Mutating a minibinder against acetolactate synthase

The target was acetolactate synthase from Paracoccaceae.

Target sequence: MGAAVPVPSGQAVTLQDVIWNVPGPDGMTTRFRFVAPAIAAGVDFDTAEADMIHLCEAFAVPRLTEFGPQSEQVVISLSDRALPFGDSAPDAVQFFESYRIEDGKCLWEMF

Starting binder sequence: SMEEKLKRLQALLDKGNLDDEEQKEAMRLVKEVGVMYYKKHGKKSKKGRFEARAFFMQLLDQVVDDYIKRKAQ

The two are predicted to dock like this:
Amino acid sequence: MGAAVPVPSGQAVTLQDVIWNVPGPDGMTTRFRFVAPAIAAGVDFDTAEADMIHLCEAFAVPRLTEFGPQSEQVVISLSDRALPFGDSAPDAVQFFESYRIEDGKCLWEMF
Amino acid sequence: SMEEKLKRLQALLDKGNLDDEEQKEAMRLVKEVGVMYYKKHGKKSKKGRFEARAFFMQLLDQVVDDYIKRKAQ
Repeated sequence: MGAAVPVPSGQAVTLQDVIWNVPGPDGMTTRFRFVAPAIAAGVDFDTAEADMIHLCEAFAVPRLTEFGPQSEQVVISLSDRALPFGDSAPDAVQFFESYRIEDGKCLWEMF
Repeated sequence: SMEEKLKRLQALLDKGNLDDEEQKEAMRLVKEVGVMYYKKHGKKSKKGRFEARAFFMQLLDQVVDDYIKRKAQ
């Protein structure tokens, strides 16, 4: 069980895994996958958005800068439970956001 | 059309173990379908945006999963 990662909403968030440097539609991306059980009970979209940009800027960017490949894009995901990668998981609640990294900031991208 | 692109994408994913050309085609189809879906459903609300993203990610992750499995060999 991973350590809690603080987010603005205060909800429980833990890192499930990081999938480094995989293909995306506009180049290589790195996936930071988090578990946030509270989203099953109705965390709203504004809250999820704020938590995910925080995870990108405070958690993902430092780790890309120090240890990771030169990915210019990050995908942050929240799931209500740990999920195998590629699992359809029709009963799971998941949120995803994609960001481009510029000067330590995460800039939202549609894909 | 989006339906035609999805049919082709599904055929590629059903085949699996995509070579470099097939992987490029699958990724292009995912992007094209994602853009079409977002324009139709995702631009109108934050809920729609998240739902369109989830639809896109469901397709993308299948292509990426195939890539990861191929590279692990």

All structures and binding outcomes described here were predicted by computer, not measured.

The first mutant, M57->H + D61->N, was predicted to bind more tightly than the starting design. Both positions lay in the binder's third helix. M57 had rested against the target's F96; histidine kept that contact, reached V75, and formed hydrogen bonds with the target's R31 and S98. N61 stayed against the target's F85 and replaced the aspartate's salt bridge to R31 with a hydrogen bond. This patch may suit side chains that can both cover an aromatic ring and satisfy polar neighbours, though neither mutation could be credited alone. Both were carried forward.

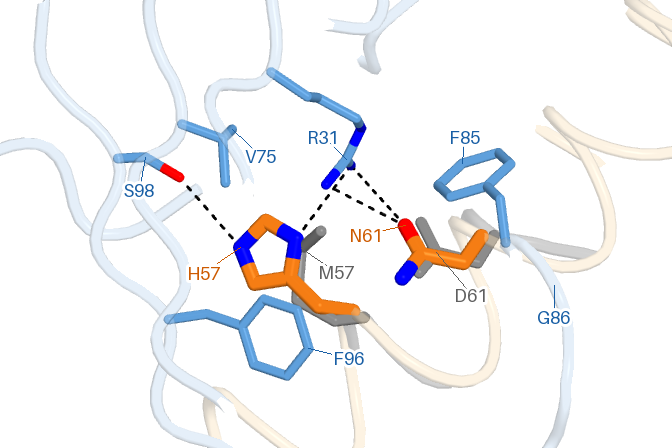
M57->H + D61->N near the target's R31, V75, F85, F96 and S98, with old side chains in gray, new ones in orange and target residues in blue. Here and below, any dashes link polar atoms that lie close in one sampled model; some don't hold up in repeat predictions, and the text doesn't count them.

Y67->I left predicted binding about level with the best design so far. Near the end of the third helix, the tyrosine had lain against the target's P23, which isoleucine only grazed. Aromatic rings often stack well on proline, but this pairing appeared to contribute little. Tyrosine was retained.

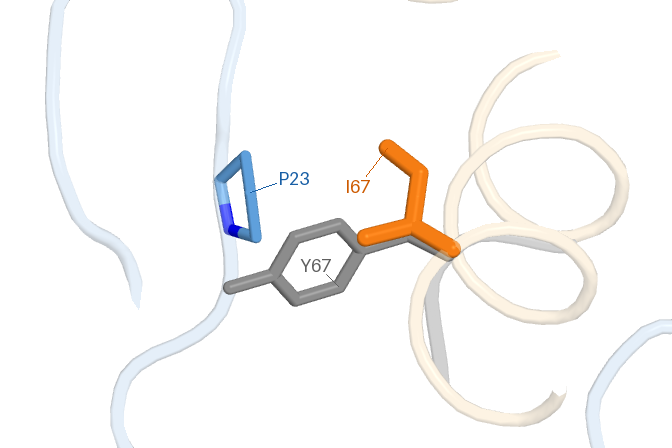
Y67->I beside the target's P23.

F50->S made no appreciable difference to predicted binding. The phenylalanine, early in the third helix, had touched the target's F45, E49 and F95. Serine still met both aromatic residues but no longer reached E49, which also lost its salt bridge with the binder's K46. A large ring in such surroundings can look like an anchor, yet this one seemed dispensable. The mutation was not kept.

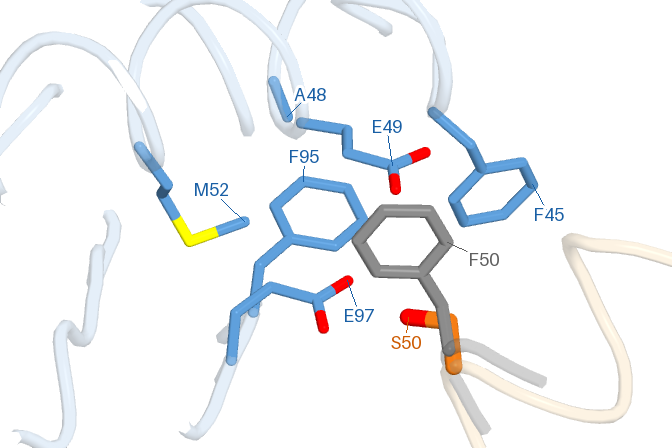
F50->S with the target's F45, E49, M52 and F95.

The double mutant Y67->F + I68->R was predicted to bind more weakly than the best design so far. At the end of the third helix, F67 preserved the contact with the target's P23, while R68 lay against the target's V22 and F85, as isoleucine had, and extended to I19. A charged group among these nonpolar side chains may have been costly, since it gives up water without finding a partner. The loss of the tyrosine hydroxyl could not be excluded as a cause, and both mutations were dropped.

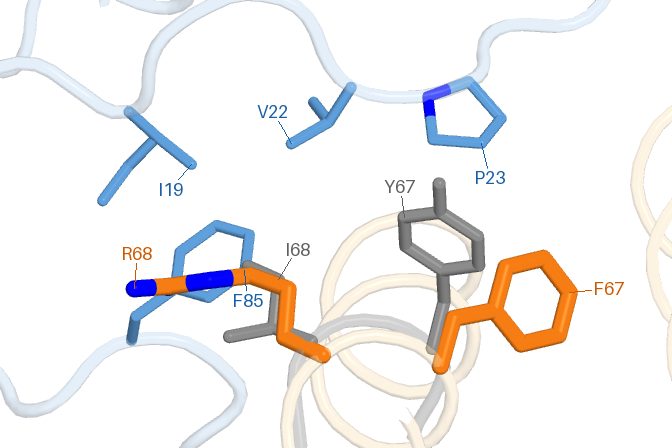
Y67->F + I68->R among the target's I19, V22, P23 and F85.

With A54->F, predicted binding stayed much the same. The alanine, in the third helix, touched the target's F96, and phenylalanine added a contact with Q94. Meanwhile the binder's H57 lost its hydrogen bond to the target's S98, and the binder's R53 drew away from the side of M110. The gains and losses may have cancelled, and alanine stayed.

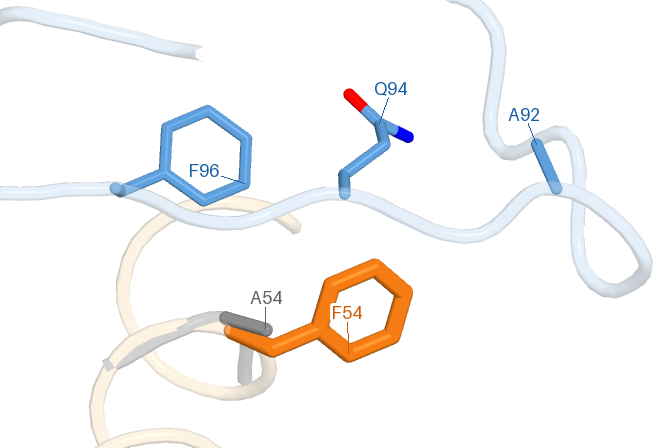
A54->F near the target's A92, Q94 and F96.

R53->A was predicted to strengthen binding. This third-helix arginine had looked well connected, with a salt bridge to the target's E97 and hydrogen bonds to the backbone of F96, E109 and M110. Alanine simply touched F96, while the binder's F50 and Q58 gained contacts with the target's E97 and F96, respectively. One possible reading is that burying the arginine's charge cost more than its polar bonds repaid, and that its neighbours settled better without it. The mutation joined H57 and N61 in the best design so far.

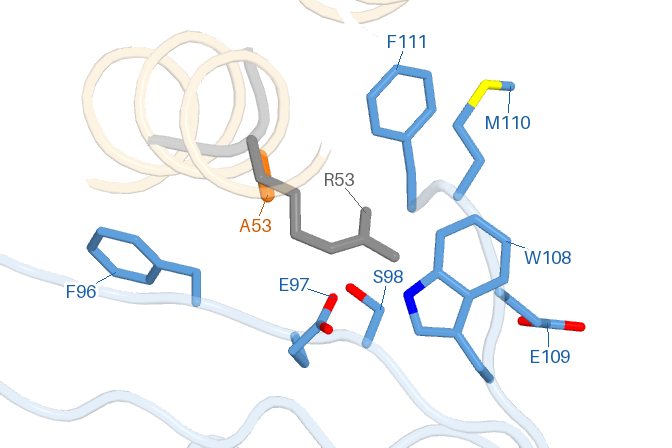
R53->A with the target's F96, E97, E109 and M110.

A54->K was predicted neither to strengthen nor to weaken binding. Lysine kept the alanine's contact with the target's F96 and formed a hydrogen bond to the backbone of A92. The binder's Q58 also exchanged its contact with F96 for a hydrogen bond to the target's Q94. Such bonds compete with water, which may be why they brought no net benefit. The lysine was not adopted.

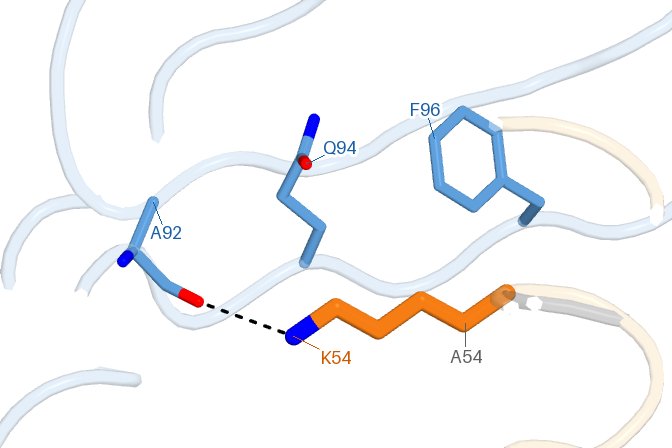
A54->K beside the target's A92, Q94 and F96.

N61->Y was predicted to weaken binding greatly. In the third helix, the asparagine had formed a hydrogen bond with the target's R31 while touching F85. Tyrosine spread across the target's R31, F85, G86 and F96, but the hydrogen bond was gone. The site seemed to need a compact polar partner for the arginine more than broad coverage by a ring, and N61 remained.

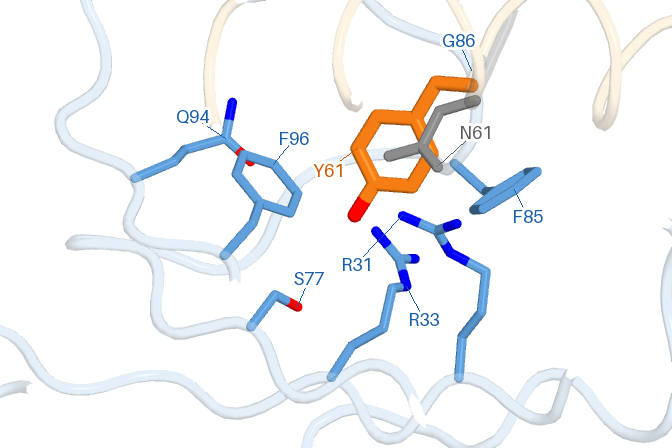
N61->Y among the target's R31, F85, G86 and F96.

The mutant R49->H + D65->Y was predicted to bind more weakly. Early in the third helix, R49 had formed salt bridges with the target's E49 and E97 and leaned on W108. Histidine still touched W108 and made a hydrogen bond to E97, but the salt bridges disappeared. Further along the helix, Y65 met the same target residues as the aspartate, F85 and G86. Replacing a positive charge with a shorter, mostly neutral side chain beside the glutamates was a plausible cause, although the mutations were not tested separately. Neither was kept.

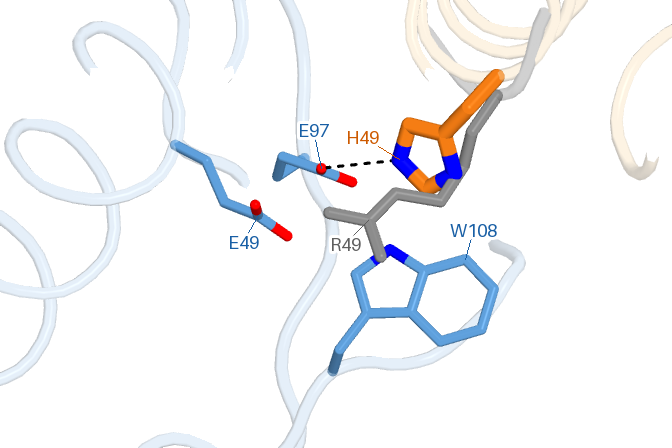
R49->H with the target's E49, E97 and W108.

K31->R, in the binder's second helix, had little effect on predicted binding. The lysine had touched the target's P25 and formed a salt bridge with D26. Arginine lost the proline contact but preserved the salt bridge, suggesting that either positive side chain could serve beside this acidic loop residue. The design kept its lysine.

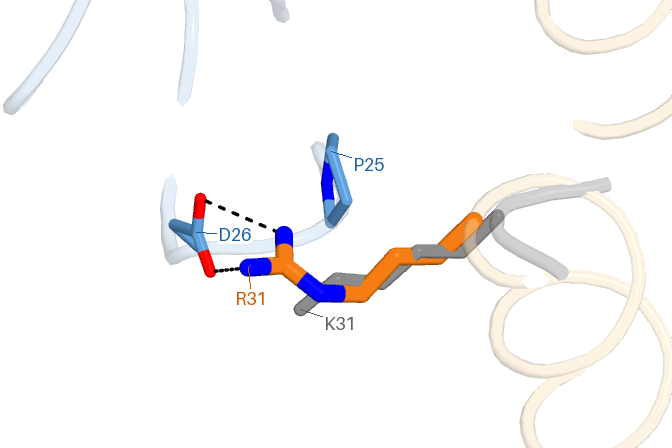
The binder's K31->R beside the target's P25 and D26.

The A54->N mutant was predicted to bind about as tightly as the best design so far. Like alanine, asparagine touched the target's F96, and it added a hydrogen bond to the backbone of Q94, but the binder's A53 and Q58 both lost contact with F96. An aromatic, a charged and a neutral polar side chain had now each been tolerated here without benefit. Alanine again stayed.

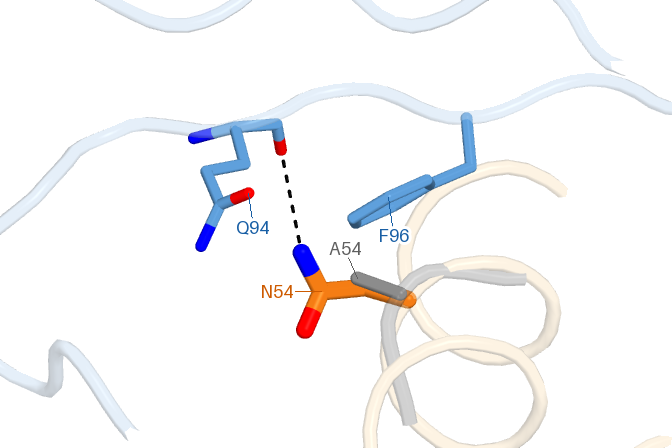
A54->N next to the target's Q94 and F96.

Far weaker binding was predicted for N61->F. Phenylalanine covered the target's R31, F85, G86 and F96, much as tyrosine had, and could not replace the asparagine's hydrogen bond to R31. The binder's Q58 and D65 also lost their respective contacts with the target's F96 and G86. The similar result with and without a hydroxyl pointed to the bulky ring or the missing hydrogen bond as the problem. The mutation was discarded.

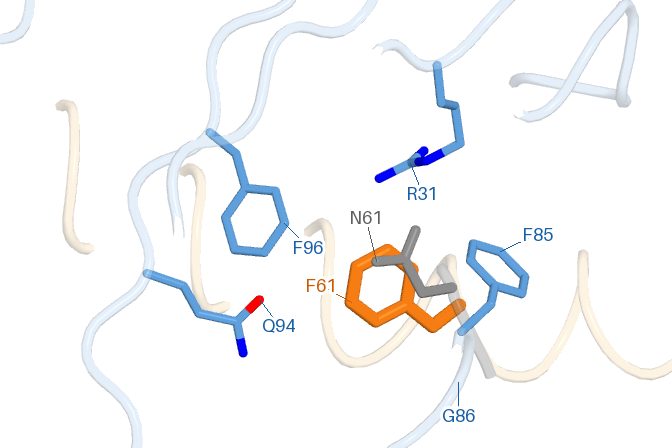
N61->F with the target's R31, F85, G86 and F96.

M27->I left predicted binding essentially unchanged. From the second helix, methionine had lain along the target's P23 and G24, whereas the shorter, branched isoleucine only brushed the stretch from P23 to P25. The binder's K31 gained a hydrogen bond to the backbone of the target's P25. Either this compensated or the methionine had contributed little, and M27 was retained.

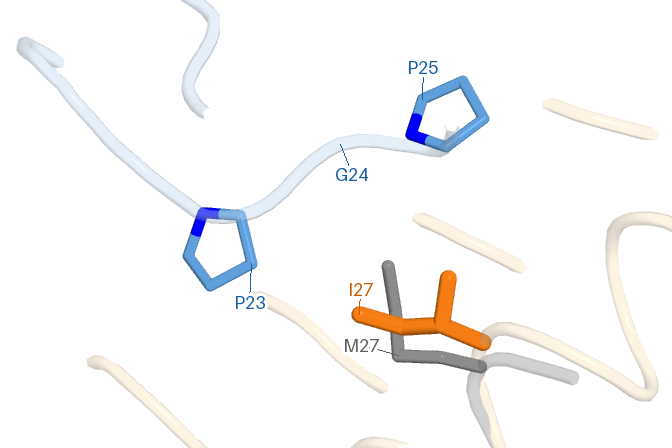
M27->I alongside the target's P23, G24 and P25.

The N61->W mutant was predicted to bind much more weakly. Tryptophan touched the target's F85 and G86 but lost the asparagine's link to R31 altogether, and the binder's Q58 and D65 gave up the same contacts as with phenylalanine. Every aromatic tried here both added bulk and removed the hydrogen bond, so those explanations could not be separated. Asparagine was kept.

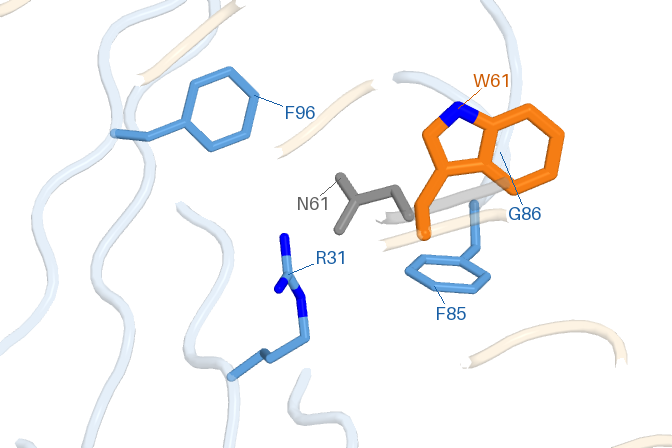
N61->W near the target's R31, F85, G86 and F96.

For V35->Y, the binding prediction hardly moved. This second-helix valine had touched F111 at the end of the target chain, and tyrosine met the adjacent M110 instead. The binder's K31 also gained a hydrogen bond to the backbone of the target's P25. Trading one hydrophobic partner for another appeared to be an even exchange, and valine stayed.

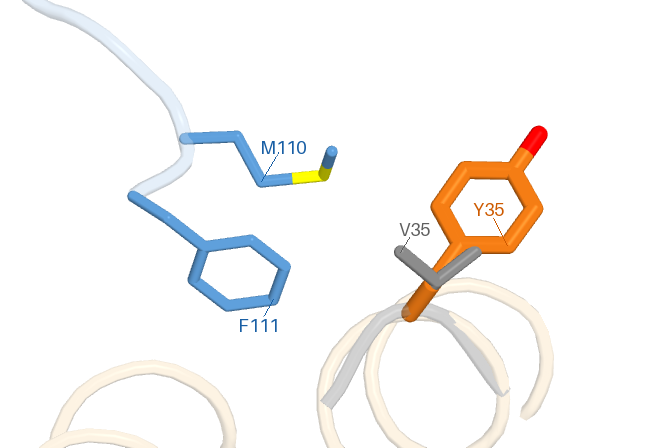
V35->Y beside the target's M110 and F111.

A53->M was predicted to leave binding about where it stood. Methionine gave up the alanine's contact with the target's F96 and reached E97, W108 and M110, partly returning to the surface that arginine had occupied. A long side chain could therefore be accommodated, which suggested that the arginine's drawback had been its charged end more than its length. Alanine remained in place.

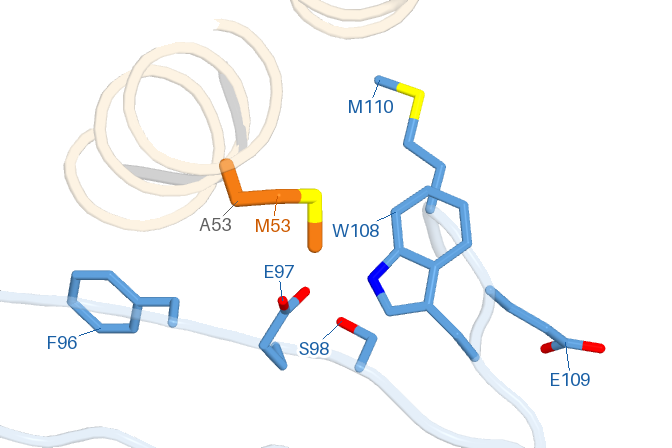
A53->M among the target's F96, E97, W108 and M110.

F56->Y was predicted to strengthen binding over the best design so far. In the third helix, phenylalanine had touched the target's P25 and F111. Tyrosine kept only the F111 contact, while the binder's L60 regained contact with P25. No hydrogen bond to the target appeared for the new hydroxyl, and the L60 contact had come and gone in other mutants with no consistent effect, so the contacts did not explain the gain. The mutation was kept.

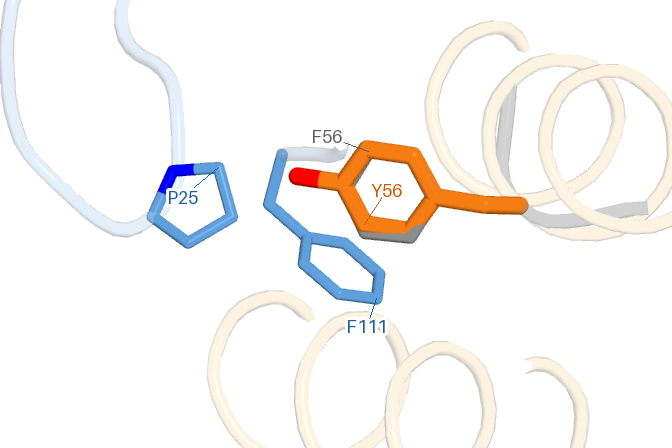
F56->Y with the target's P25 and F111.

The best design overall carried R53->A + F56->Y + M57->H + D61->N, all in the third helix. It was predicted to bind far more tightly than the starting design, and its interface was modelled with confidence.

Final binder sequence: SMEEKLKRLQALLDKGNLDDEEQKEAMRLVKEVGVMYYKKHGKKSKKGRFEAAAFYHQLLNQVVDDYIKRKAQ

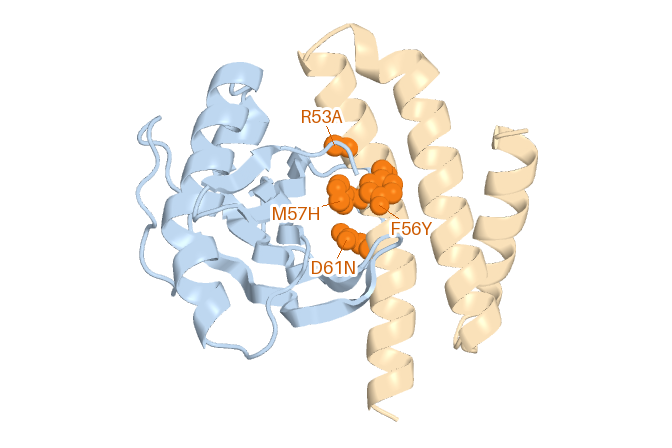
The whole final complex, with the target in pale blue, the binder in pale orange and the side chains that differ from the start as orange spheres.

Taken together, the predictions favored a binder whose third helix presented modestly sized polar side chains to the target's R31 and its aromatic neighbours. The binder's H57 and N61, introduced as a pair, both formed hydrogen bonds to that arginine while touching the target's F96 and F85, respectively. Nearby, the predictions preferred tyrosine at binder position 56, against the target's F111, and an uncharged residue at position 53, where alanine and methionine fared alike. Less certainly, because the evidence came from double mutants, they favored arginine at binder position 49, facing the target's E49 and E97, and a hydrophobic residue at position 68, against the target's V22 and F85.

Binder positions 27, 31, 35, 50, 54 and 67 tolerated the single mutations tried, and touching more of the target did not by itself strengthen predicted binding. The predictions argued against arginine at position 53, tentatively against removing the charge at 49 or adding one at 68, and most strongly against a large aromatic side chain at 61.